# Design review: a minibinder for a PilX/PilW C-terminal domain

## The two chains and the site

The target is a PilX/PilW C-terminal domain-containing protein from *Methylocucumis oryzae*; the sequence may be one domain of it.

Target sequence: MAGNMRDYNIALQAAEAGIRDAEQDITNQMNPNHRFCKSSGFAPDCGFTTAQTSDDGLCTNNGGYSPDVRTALTNGFCPTPPPNANIAVVCLPAIADPFNGPPSVVYGTFTGARPLPQVSAQPRYLIEAYQSPTQTAGNKIPFYYYRITVKAQGLNPATVVWLHSVFKIPNHSQC

Starting binder, 79 residues: DSFSFIKAAPNPPFEAGGIPSLPSPDGDWLVRRGDHEVTFRVEDGEPREISAEPADSIPPELLEEMFRELEEFIREFFR

Predicted starting complex, target first:
């Protein structure tokens, strides 16, 4: 059992803030000066090997928006997923822990949010982009799903909370 | 127009080069639309409502839409 319930709640609130920050990062793609309009796009290494910081944390498992996350796995990048995993696993074989540095994004980097108080480290996130694998009913705007993975810490750096969010948003032409 | 489907990830041993994965849709999902948040518990892939915020104020048609959106999300990503 966690040794400090209050510190767990601090870490959880920080992780929730990280999700909202990543959602703001995503929704600002409507702005032509936003980093999404300046990035090279989503990559299997989440931008780790590019020189552009505007690419940081933008992940895919197949070199673009994935049409089918249930079957996606990049050969030669990572181990086979667990037998019942239907979501693609982003693999970063050159990086031992992508949430302790690049390519994960520090809270506020692209939104301008002020640092969270009273945490041992700012939350970090990665964003994976997927298109809807099926066409929804005929006259709907196509959707993107973004899986946001957040690592957050409380006052004690050993108090760690992980959250996943899948953020469903209509695909609009930007830039 | 947007929905958030939020779930606590387990604290797995973190292997090199990986993002923690969700092997099953089961567990509690926080679904957010605008100012409304509803927690659904998923068992054997079947969601049911267990709480809502703000309490007792969610329009029934919005609750139904959030339920159907979660079901569709589960079907698309976990089947």
């Amino acid at each position: 059992m966690a040794g400090n319930m209050r510190d767990y709640n601090i870490a959880l609130q920080a992780a929730e803030a990280g999700i909202r920050d990543a959602e703001q990062d995503i929704t600002n793609q409507m702005n032509p000066n936003h980093r999404f309009c300046k990035s090279s796009g989503f990559a299997p290494d989440c931008g780790f090997t590019t020189a552009q910081t505007s690419d940081d944390g933008l992940c895919t498992n197949n070199g673009g928006y994935s049409p089918d996350v249930r079957t996606a796995l990049t050969n030669g990048f990572c181990p086979t997923p667990p037998p019942n995993a239907n979501i693609a696993v982003v693999c970063l074989p050159a990086i031992a822990d992508p949430f302790n540095g690049p390519p994960s994004v520090v809270y506020g980097t692209f939104t301008g949010a002020r640092p969270l108080p009273q945490v041992s480290a700012q939350p970090r996130y990665l964003i994976e982009a997927y298109q809807s694998p099926t066409q929804t009913a005929g006259n709907k705007i196509p959707f993107y799903y973004y899986r946001i993975t957040v690592k957050a810490q409380g006052l004690n750096p050993a108090t760690v909370v992980w959250l996943h969010s899948v953020f469903k948003i209509p695909n609009h032409s930007q830039c | 127009d947007s929905f958030s489907f939020i779930k606590a990830a387990p604290n797995p041993p973190f292997e090199a080069g990986g993002i923690p994965s969700l092997p099953s849709p089961d567990g509690d999902w926080l679904v957010r639309r605008g100012d409304h948040e509803v927690t659904f518990r998923v068992e054997d892939g079947e969601p049911r409502e267990i709480s809502a915020e703000p309490a007792d104020s969610i329009p029934p048609e919005l609750l139904e839409e959030m339920f159907r959106e979660l079901e569709e999300f589960i079907r698309e990503f976990f089947r």

All structures and outcomes here were computed, not measured in a laboratory.

The site combines a target helix (Glu16 to Thr27), a strand running from Val160 to Pro170, and nearby loops. In the starting model, the binder's first strand paired backbone to backbone with the target strand, through Phe3 with Lys168, Phe5 with Val166 and Lys7 with His164. Binder Ala9 extended the pairing to Trp162. The binder's C-terminal helix covered Val166, Pro133 and Tyr145, while binder Arg32 and Glu37 faced the charged target helix.

Each trial altered the baseline, meaning the best design so far. A variant became the new baseline only if it was ranked higher.

## The first strand and the Trp162 loop

Trial 1 combined Ser2 to Ala, Ser4 to Met and Ala9 to Glu. Ser2 had rested on target Phe167, Ser4 had hydrogen-bonded to Glu23, and Ala9 had paired with Trp162 while touching its side chain and His164. Predicted affinity decreased sharply, and the baseline stood. The model gave no reliable pose, so the new contacts are unknown. A negative charge at position 9 was probably a poor neighbor for the largely nonpolar Trp162.

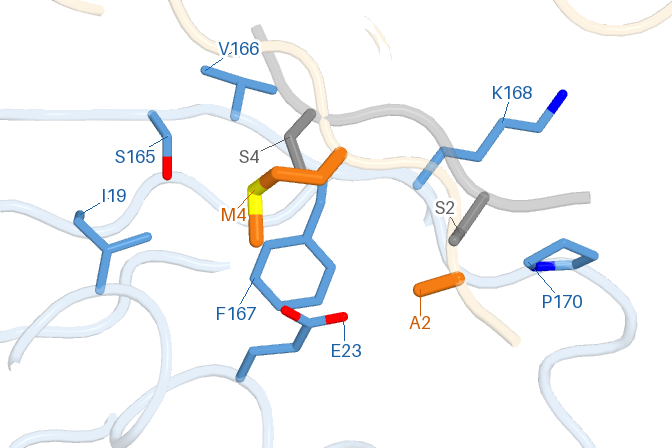
Ser4 to Met and Ser2 to Ala near target Glu23, Phe167 and Lys168, with the old side chains gray, the new ones orange and the target's residues blue. Each close-up shows one of several predicted models, with close polar atoms joined by dashes; the text counts only contacts that most of the models share.

Trial 2 combined Ser4 to His, Arg32 to Ala and Arg79 to Lys. Ser4 had bonded to Glu23. Arg32 had formed a salt bridge with Glu23 while lying against Arg20, a like charge, and Arg79 had only grazed Arg70 of the target. The variant came out far behind in the prediction, again without a trustworthy pose, and was dropped. Uncharged Ala32 could not have kept the salt bridge, a likely contributor.

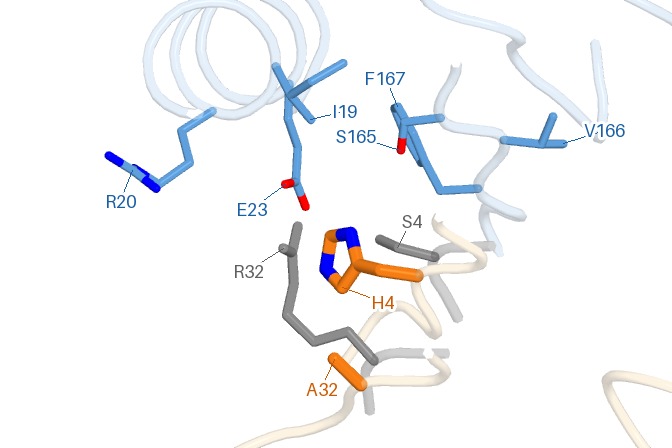
Ser4 to His and Arg32 to Ala near target Arg20, Glu23 and Phe167.

Trial 3 combined Ala9 to Ser, Gly17 to Val and Phe77 to Leu. Ala9 had its Trp162 pairing, Gly17 lightly touched Val90, Ile95 and Ala96, and Phe77 lay against Val69 and Tyr145. By the model, this version was less likely to bind, and the baseline stayed. Ser9 kept the pairing and gained a hydrogen bond to His164, while Val17 brushed only Pro93. Leu77 exchanged Tyr145 for Leu73, and binder Phe5 lost its side-chain contact with Val166. Leu's smaller size may explain the lost Tyr145 contact.

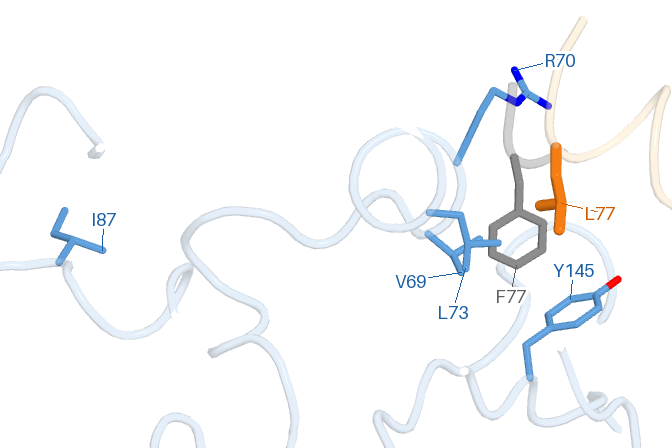
Phe77 to Leu near target Val69, Leu73 and Tyr145.

Trial 4 combined Phe5 to Arg, Phe14 to Leu and Arg79 to Ser. Phe5 had both paired with and covered Val166, Phe14 had sat on Trp162, and Arg79 had made slight contact with Arg70. Predicted affinity fell by a wide margin, no dependable pose emerged, and the baseline was unchanged. A charged Arg5 was probably ill suited to nonpolar Val166.

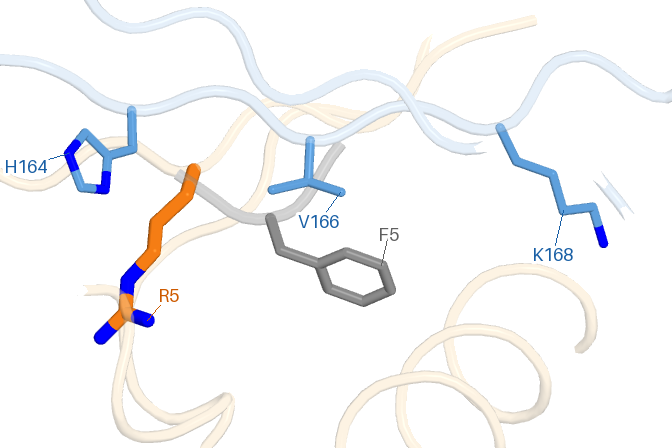
Phe5 to Arg near target His164, Val166 and Lys168.

## The C-terminal helix and the strand beneath it

Trial 5 combined Phe5 to Leu, Glu76 to His and Phe78 to Tyr. Phe5 had its Val166 contacts. Glu76 had touched Pro133 and hydrogen-bonded to Thr134 and Tyr145, with a backbone hydrogen bond to Arg70, and Phe78 had no lasting contact. The variant came out behind in the prediction and was not kept. Leu5 retained both Val166 contacts, but His76 kept only Pro133. The pose shifted, and binder Ile6 and Ile19 lost target Ile19 and Thr149, respectively. Losing Glu76's hydrogen bonds may have contributed.

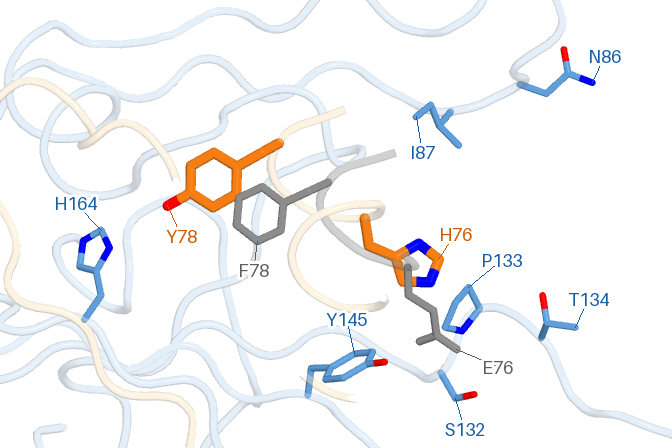
Glu76 to His and Phe78 to Tyr near target Pro133, Thr134 and Tyr145.

Trial 6 combined Phe14 to Arg, Phe73 to Asp and Phe78 to Gln. Phe14 had rested on Trp162 and Phe73 on Val166, while Phe78 had no lasting contact. This version was much less likely to bind, by the model, and the baseline remained. Its pose was too uncertain to read. Placing a negative charge at 73, beside nonpolar Val166, was probably unfavorable.

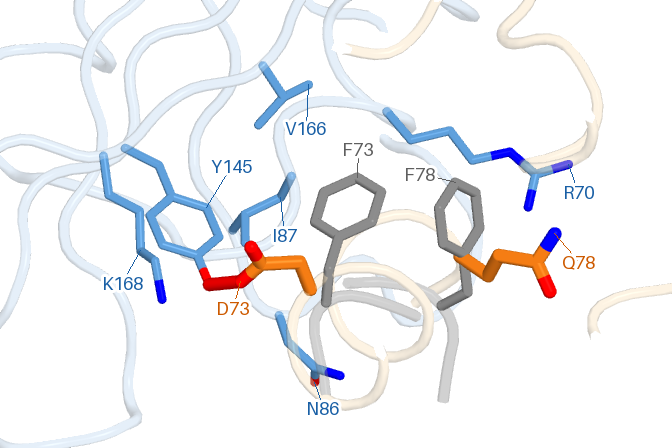
Phe73 to Asp and Phe78 to Gln near target Arg70, Tyr145 and Val166.

Trial 7 combined Ser2 to Lys, Ile6 to Phe and Ala9 to Gln. Ser2 had touched Phe167, Ile6 had lain against target Ile19 and Ser165, and Ala9 had held Trp162. Predicted affinity decreased, so the baseline carried on. The pose shifted: Phe6 now paired with Val166, Ser4 took over pairing with Lys168, Lys2 made only slight contacts with Lys168 and Pro170, and Gln9 lost its hold. Phe6's extra bulk may have favored the shift.

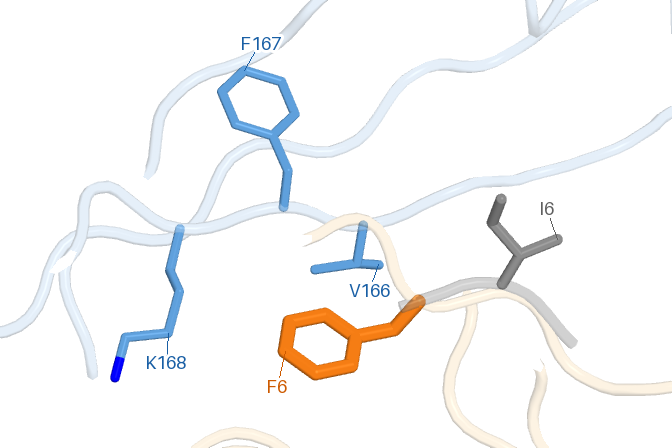
Ile6 to Phe near target Val166, Phe167 and Lys168, with the old binder laid onto the new pose.

Trial 8 combined Phe3 to His, Glu69 to Pro and Arg75 to Lys. Phe3 had paired with Lys168, Glu69 had formed a salt bridge with that same residue, and Arg75 had grazed Arg70. The variant fell far behind in the prediction, with no pose to rely on, and was set aside. Pro69 has no charge with which to keep the salt bridge, a plausible factor.

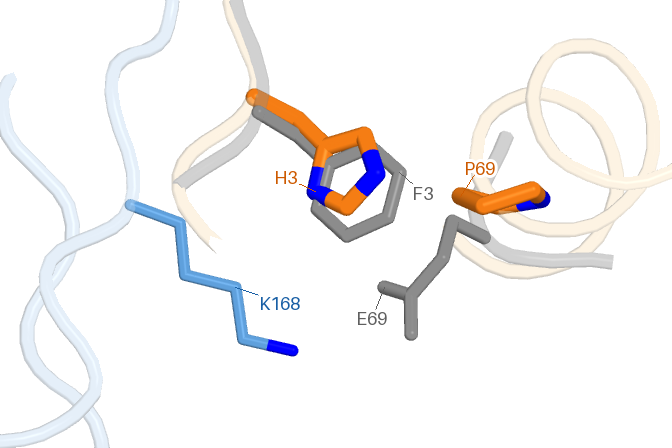
Phe3 to His and Glu69 to Pro near target Lys168.

## The glycine loop and the charged positions

Trial 9 combined Lys7 to Ser, Ala16 to Pro and Glu37 to Leu. Lys7 had paired with His164, Ala16 had lightly touched Ile95 and Ala96, and Glu37 had bridged to Arg20. A large drop in predicted affinity followed, and the baseline held. No credible pose was available. Uncharged Leu37 could not have preserved the salt bridge, though its share of the loss is unknown.

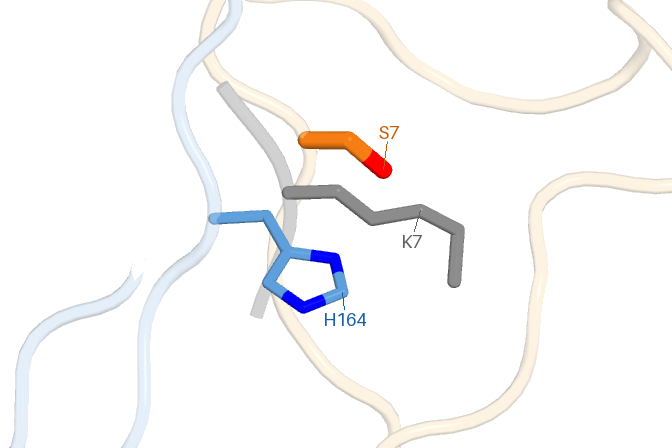
Lys7 to Ser near target His164.

Trial 10 combined Glu15 to Arg, Gly17 to Tyr and Glu72 to Arg. Glu15 had brushed Ala96, Gly17 had lightly met Val90, Ile95 and Ala96, and Glu72 had come near Lys168. By the model, the variant was far less likely to bind; its pose was unreliable, and it was not adopted. Arg72 may have put an unwelcome second positive charge near Lys168.

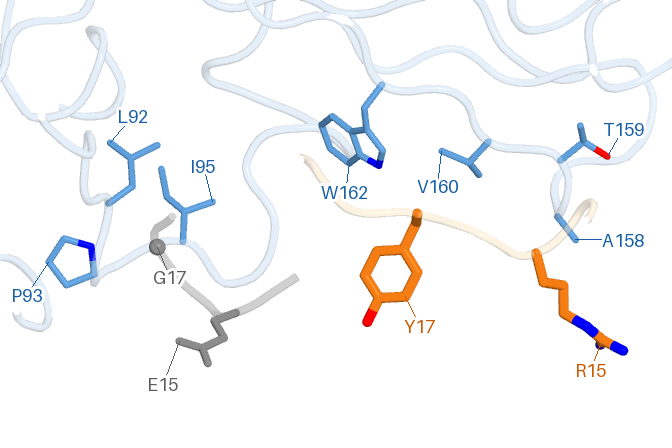
Gly17 to Tyr and Glu15 to Arg near target Pro93, Ile95 and Trp162, with the variant laid onto the earlier design's pose.

Trial 11 combined Ser2 to Arg, Ser21 to Pro and Pro23 to His. Ser2 had touched Phe167, Ser21 had brushed His164, and Pro23 had no lasting contact. This variant came out ahead in the prediction and became the baseline. Arg2 spread over Thr27, Phe167 and Ile169, and binder Ala9 gained Leu163. Pro21 and His23 made no steady contact. Arg's longer side chain probably allowed the broader reach in this pose.

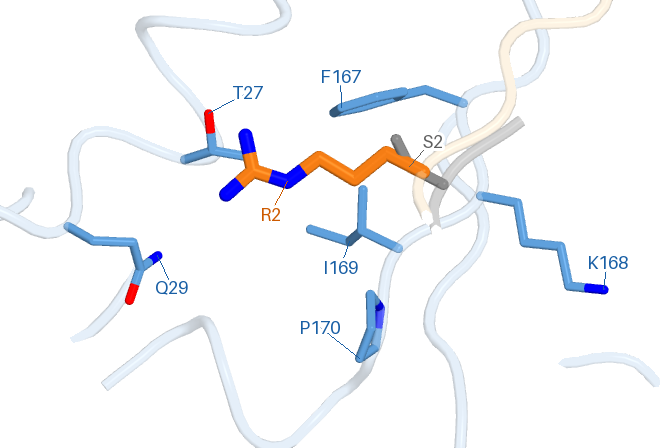
Ser2 to Arg near target Thr27, Phe167 and Ile169.

Trial 12 combined Pro21 to Glu, His23 to Ser and Arg32 to Lys. Pro21 and His23 had no steady contacts, while Arg32 had its Glu23 salt bridge and lay against Arg20. Predicted affinity dropped steeply, and the baseline stayed. Glu21 only grazed His164, and Ser23 touched nothing steadily. Lys32 lost the salt bridge but stayed near Arg20. Contacts from binder Arg2 to Ile169, Ile6 to Ile19 and Ala9 to Leu163 also disappeared. Like charges left without the Glu23 bridge may have hurt.

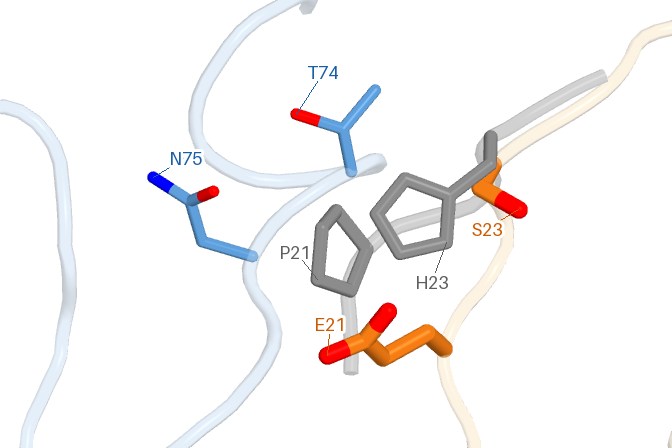
Pro21 to Glu and His23 to Ser near target Thr74 and Asn75, with the old binder laid onto the new pose.

## The middle loop and its surroundings

Trial 13 combined Leu22 to Val, Glu76 to Val and Phe77 to Met. Leu22 had covered His164, Glu76 had hydrogen-bonded to Thr134 and Tyr145, and Phe77 had met Tyr145. The prediction placed this version behind, leaving the baseline in force. Val22 touched Arg147 and His164 only lightly, Val76 rested on Pro133, and Met77 kept Tyr145. Binder Phe14 gained Asp97. Val76's nonpolar side chain could not replace Glu76's hydrogen bonds, a possible reason.

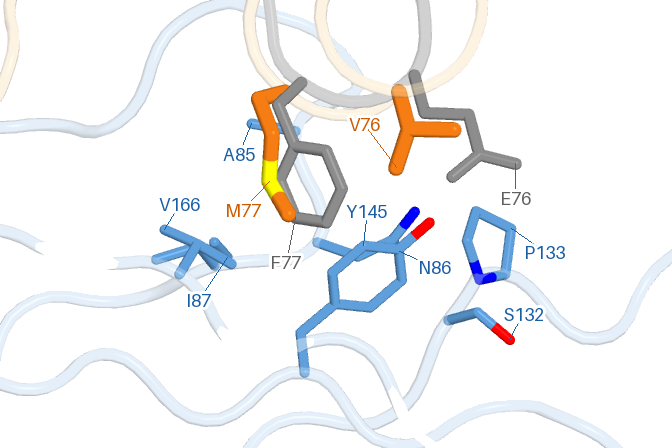
Phe77 to Met and Glu76 to Val near target Pro133, Tyr145 and Val166.

Trial 14 combined Pro10 to Gln, Gly17 to Ile and Arg32 to Gln. Pro10 had grazed Trp162, Gly17 had grazed Val90, and Arg32 had bridged to Glu23 beside Arg20. The variant was much less likely to bind, by the model, and the baseline was retained. Gln10 and Gln32 made no steady contact, and Ile17 only brushed target Phe77 and Ala96. The pose shifted; binder Arg2 now bridged to Glu23 but lost Ile169. Ile6 and Ala9 lost target Ile19 and Leu163. Uncharged Gln32 could not maintain the original salt bridge, which probably mattered.

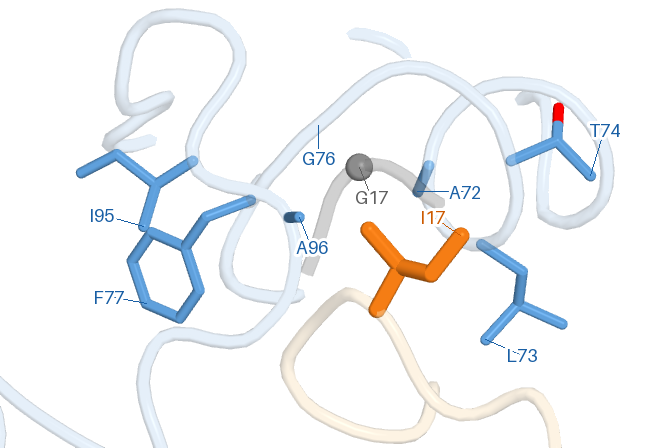
Gly17 to Ile near target Phe77, Ile95 and Ala96, with the old binder laid onto the new pose.

Trial 15 combined Phe3 to Tyr, Ile6 to Thr and Leu22 to Met. Phe3 had paired with Lys168, Ile6 had lain against target Ile19 and Ser165, and Leu22 had covered His164. Predicted affinity increased, and this design became the baseline. Tyr3 kept its pairing, Thr6 touched Leu163 and hydrogen-bonded to Ser165, and Met22 reached Arg147 as well as His164. Binder Ser4 also bonded to Ser165, while Glu76 lost Thr134. Thr6's polarity probably suited Ser165.

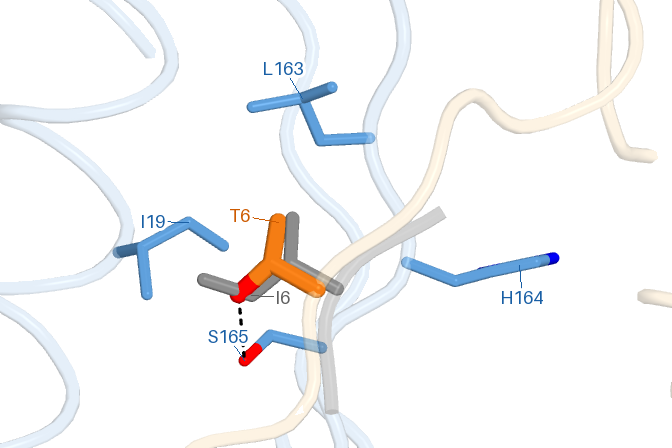
Ile6 to Thr near target Ile19, Leu163 and Ser165.

Trial 16 combined Lys7 to Trp, Pro21 to Tyr and Phe77 to Tyr. Lys7 had paired with His164, Pro21 now lay against Thr74 and Asn75, and Phe77 contacted Val69, Leu73 and Tyr145. The variant came out behind in the prediction, so the baseline remained. Trp7 kept its pairing and added contacts with His164, Ser165 and Val166, but Tyr21 kept only Thr74 and Tyr77 only Leu73. Met22 lost His164, and Glu76 lost its bond to Tyr145. Tyr77's added polarity may have suited this patch less well.

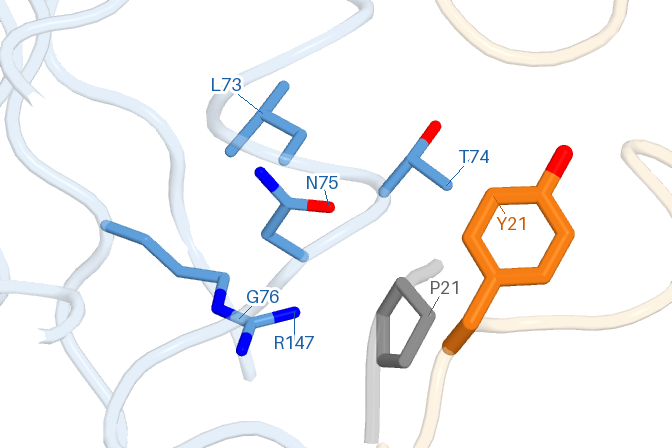
Pro21 to Tyr near target Leu73, Thr74 and Asn75.

Trial 17 combined Pro20 to Gly, Met22 to Val and Leu30 to Tyr. Pro20 had made a backbone hydrogen bond to Arg147, Met22 had touched Arg147 and His164, and Leu30 had grazed Glu16. By the model, this version was more likely to bind, and it replaced the baseline. Gly20 kept its hydrogen bond, Val22 kept only His164, and Tyr30 made no steady contact. Binder Glu37 lost its salt bridge with Arg20. These contacts do not explain the gain.

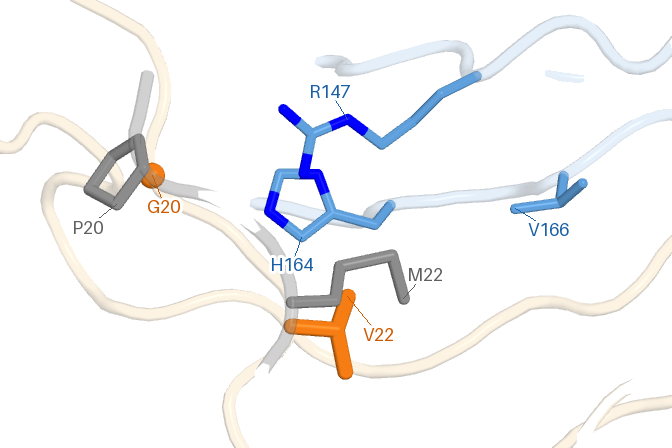
Met22 to Val and Pro20 to Gly near target Arg147, His164 and Val166.

The variant from trial 17 was the best overall, ranked far ahead of the starting design in the prediction.

Final binder: DRYSFTKAAPNPPFEAGGIGPVHSPDGDWYVRRGDHEVTFRVEDGEPREISAEPADSIPPELLEEMFRELEEFIREFFR

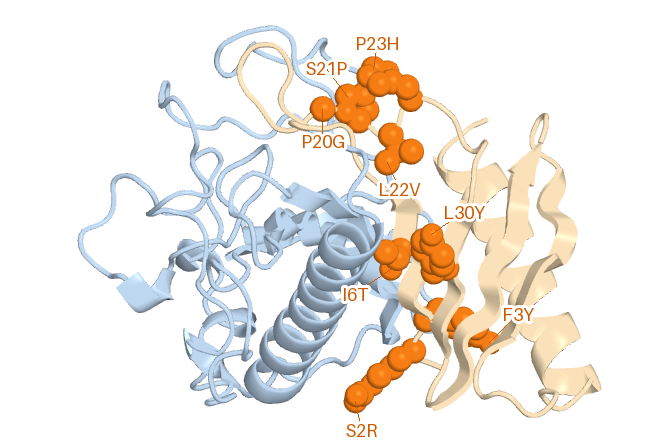
The whole final complex, with the target pale blue, the binder pale orange and the side chains that differ from the start shown as orange spheres.

## What this target wants from a binder

The predictions favor a first strand that pairs with the target from Trp162 to Lys168. Position 3 accepted Tyr, and position 6 accepted Thr, which can be polar beside Ser165. Position 5 is best left as Phe: Arg and Leu both appeared in losing trials, although Leu kept the local contacts. Small Ala at 9 looks safest against Trp162, as Glu, Ser and Gln all came in losing sets. At position 2, Arg was favored, while Ala and Lys were not.

Arg32 deserves the most protection. Ala, Lys and Gln each accompanied a large predicted loss, and none kept the salt bridge to target Glu23. Glu37 is less clear, since the final design lacks its bridge to Arg20. Gly17 also merits keeping, because Val, Tyr and Ile all came in losing trials.

On the helix, the predictions favor Glu69 near Lys168, Phe73 over Val166, Glu76 by Pro133, and Phe77 among Val69, Arg70 and Tyr145. In the loops, Phe14 suits Trp162, and Val22 is compatible with His164, though Val also appeared in a losing set.

It seems wise to avoid charge on the nonpolar patches and bulk at Gly17. Added contact alone is a weak guide, as Trp7 showed. Every trial changed three positions together, so these lessons remain inferences about single residues, and whether any of these designs really binds is unknown.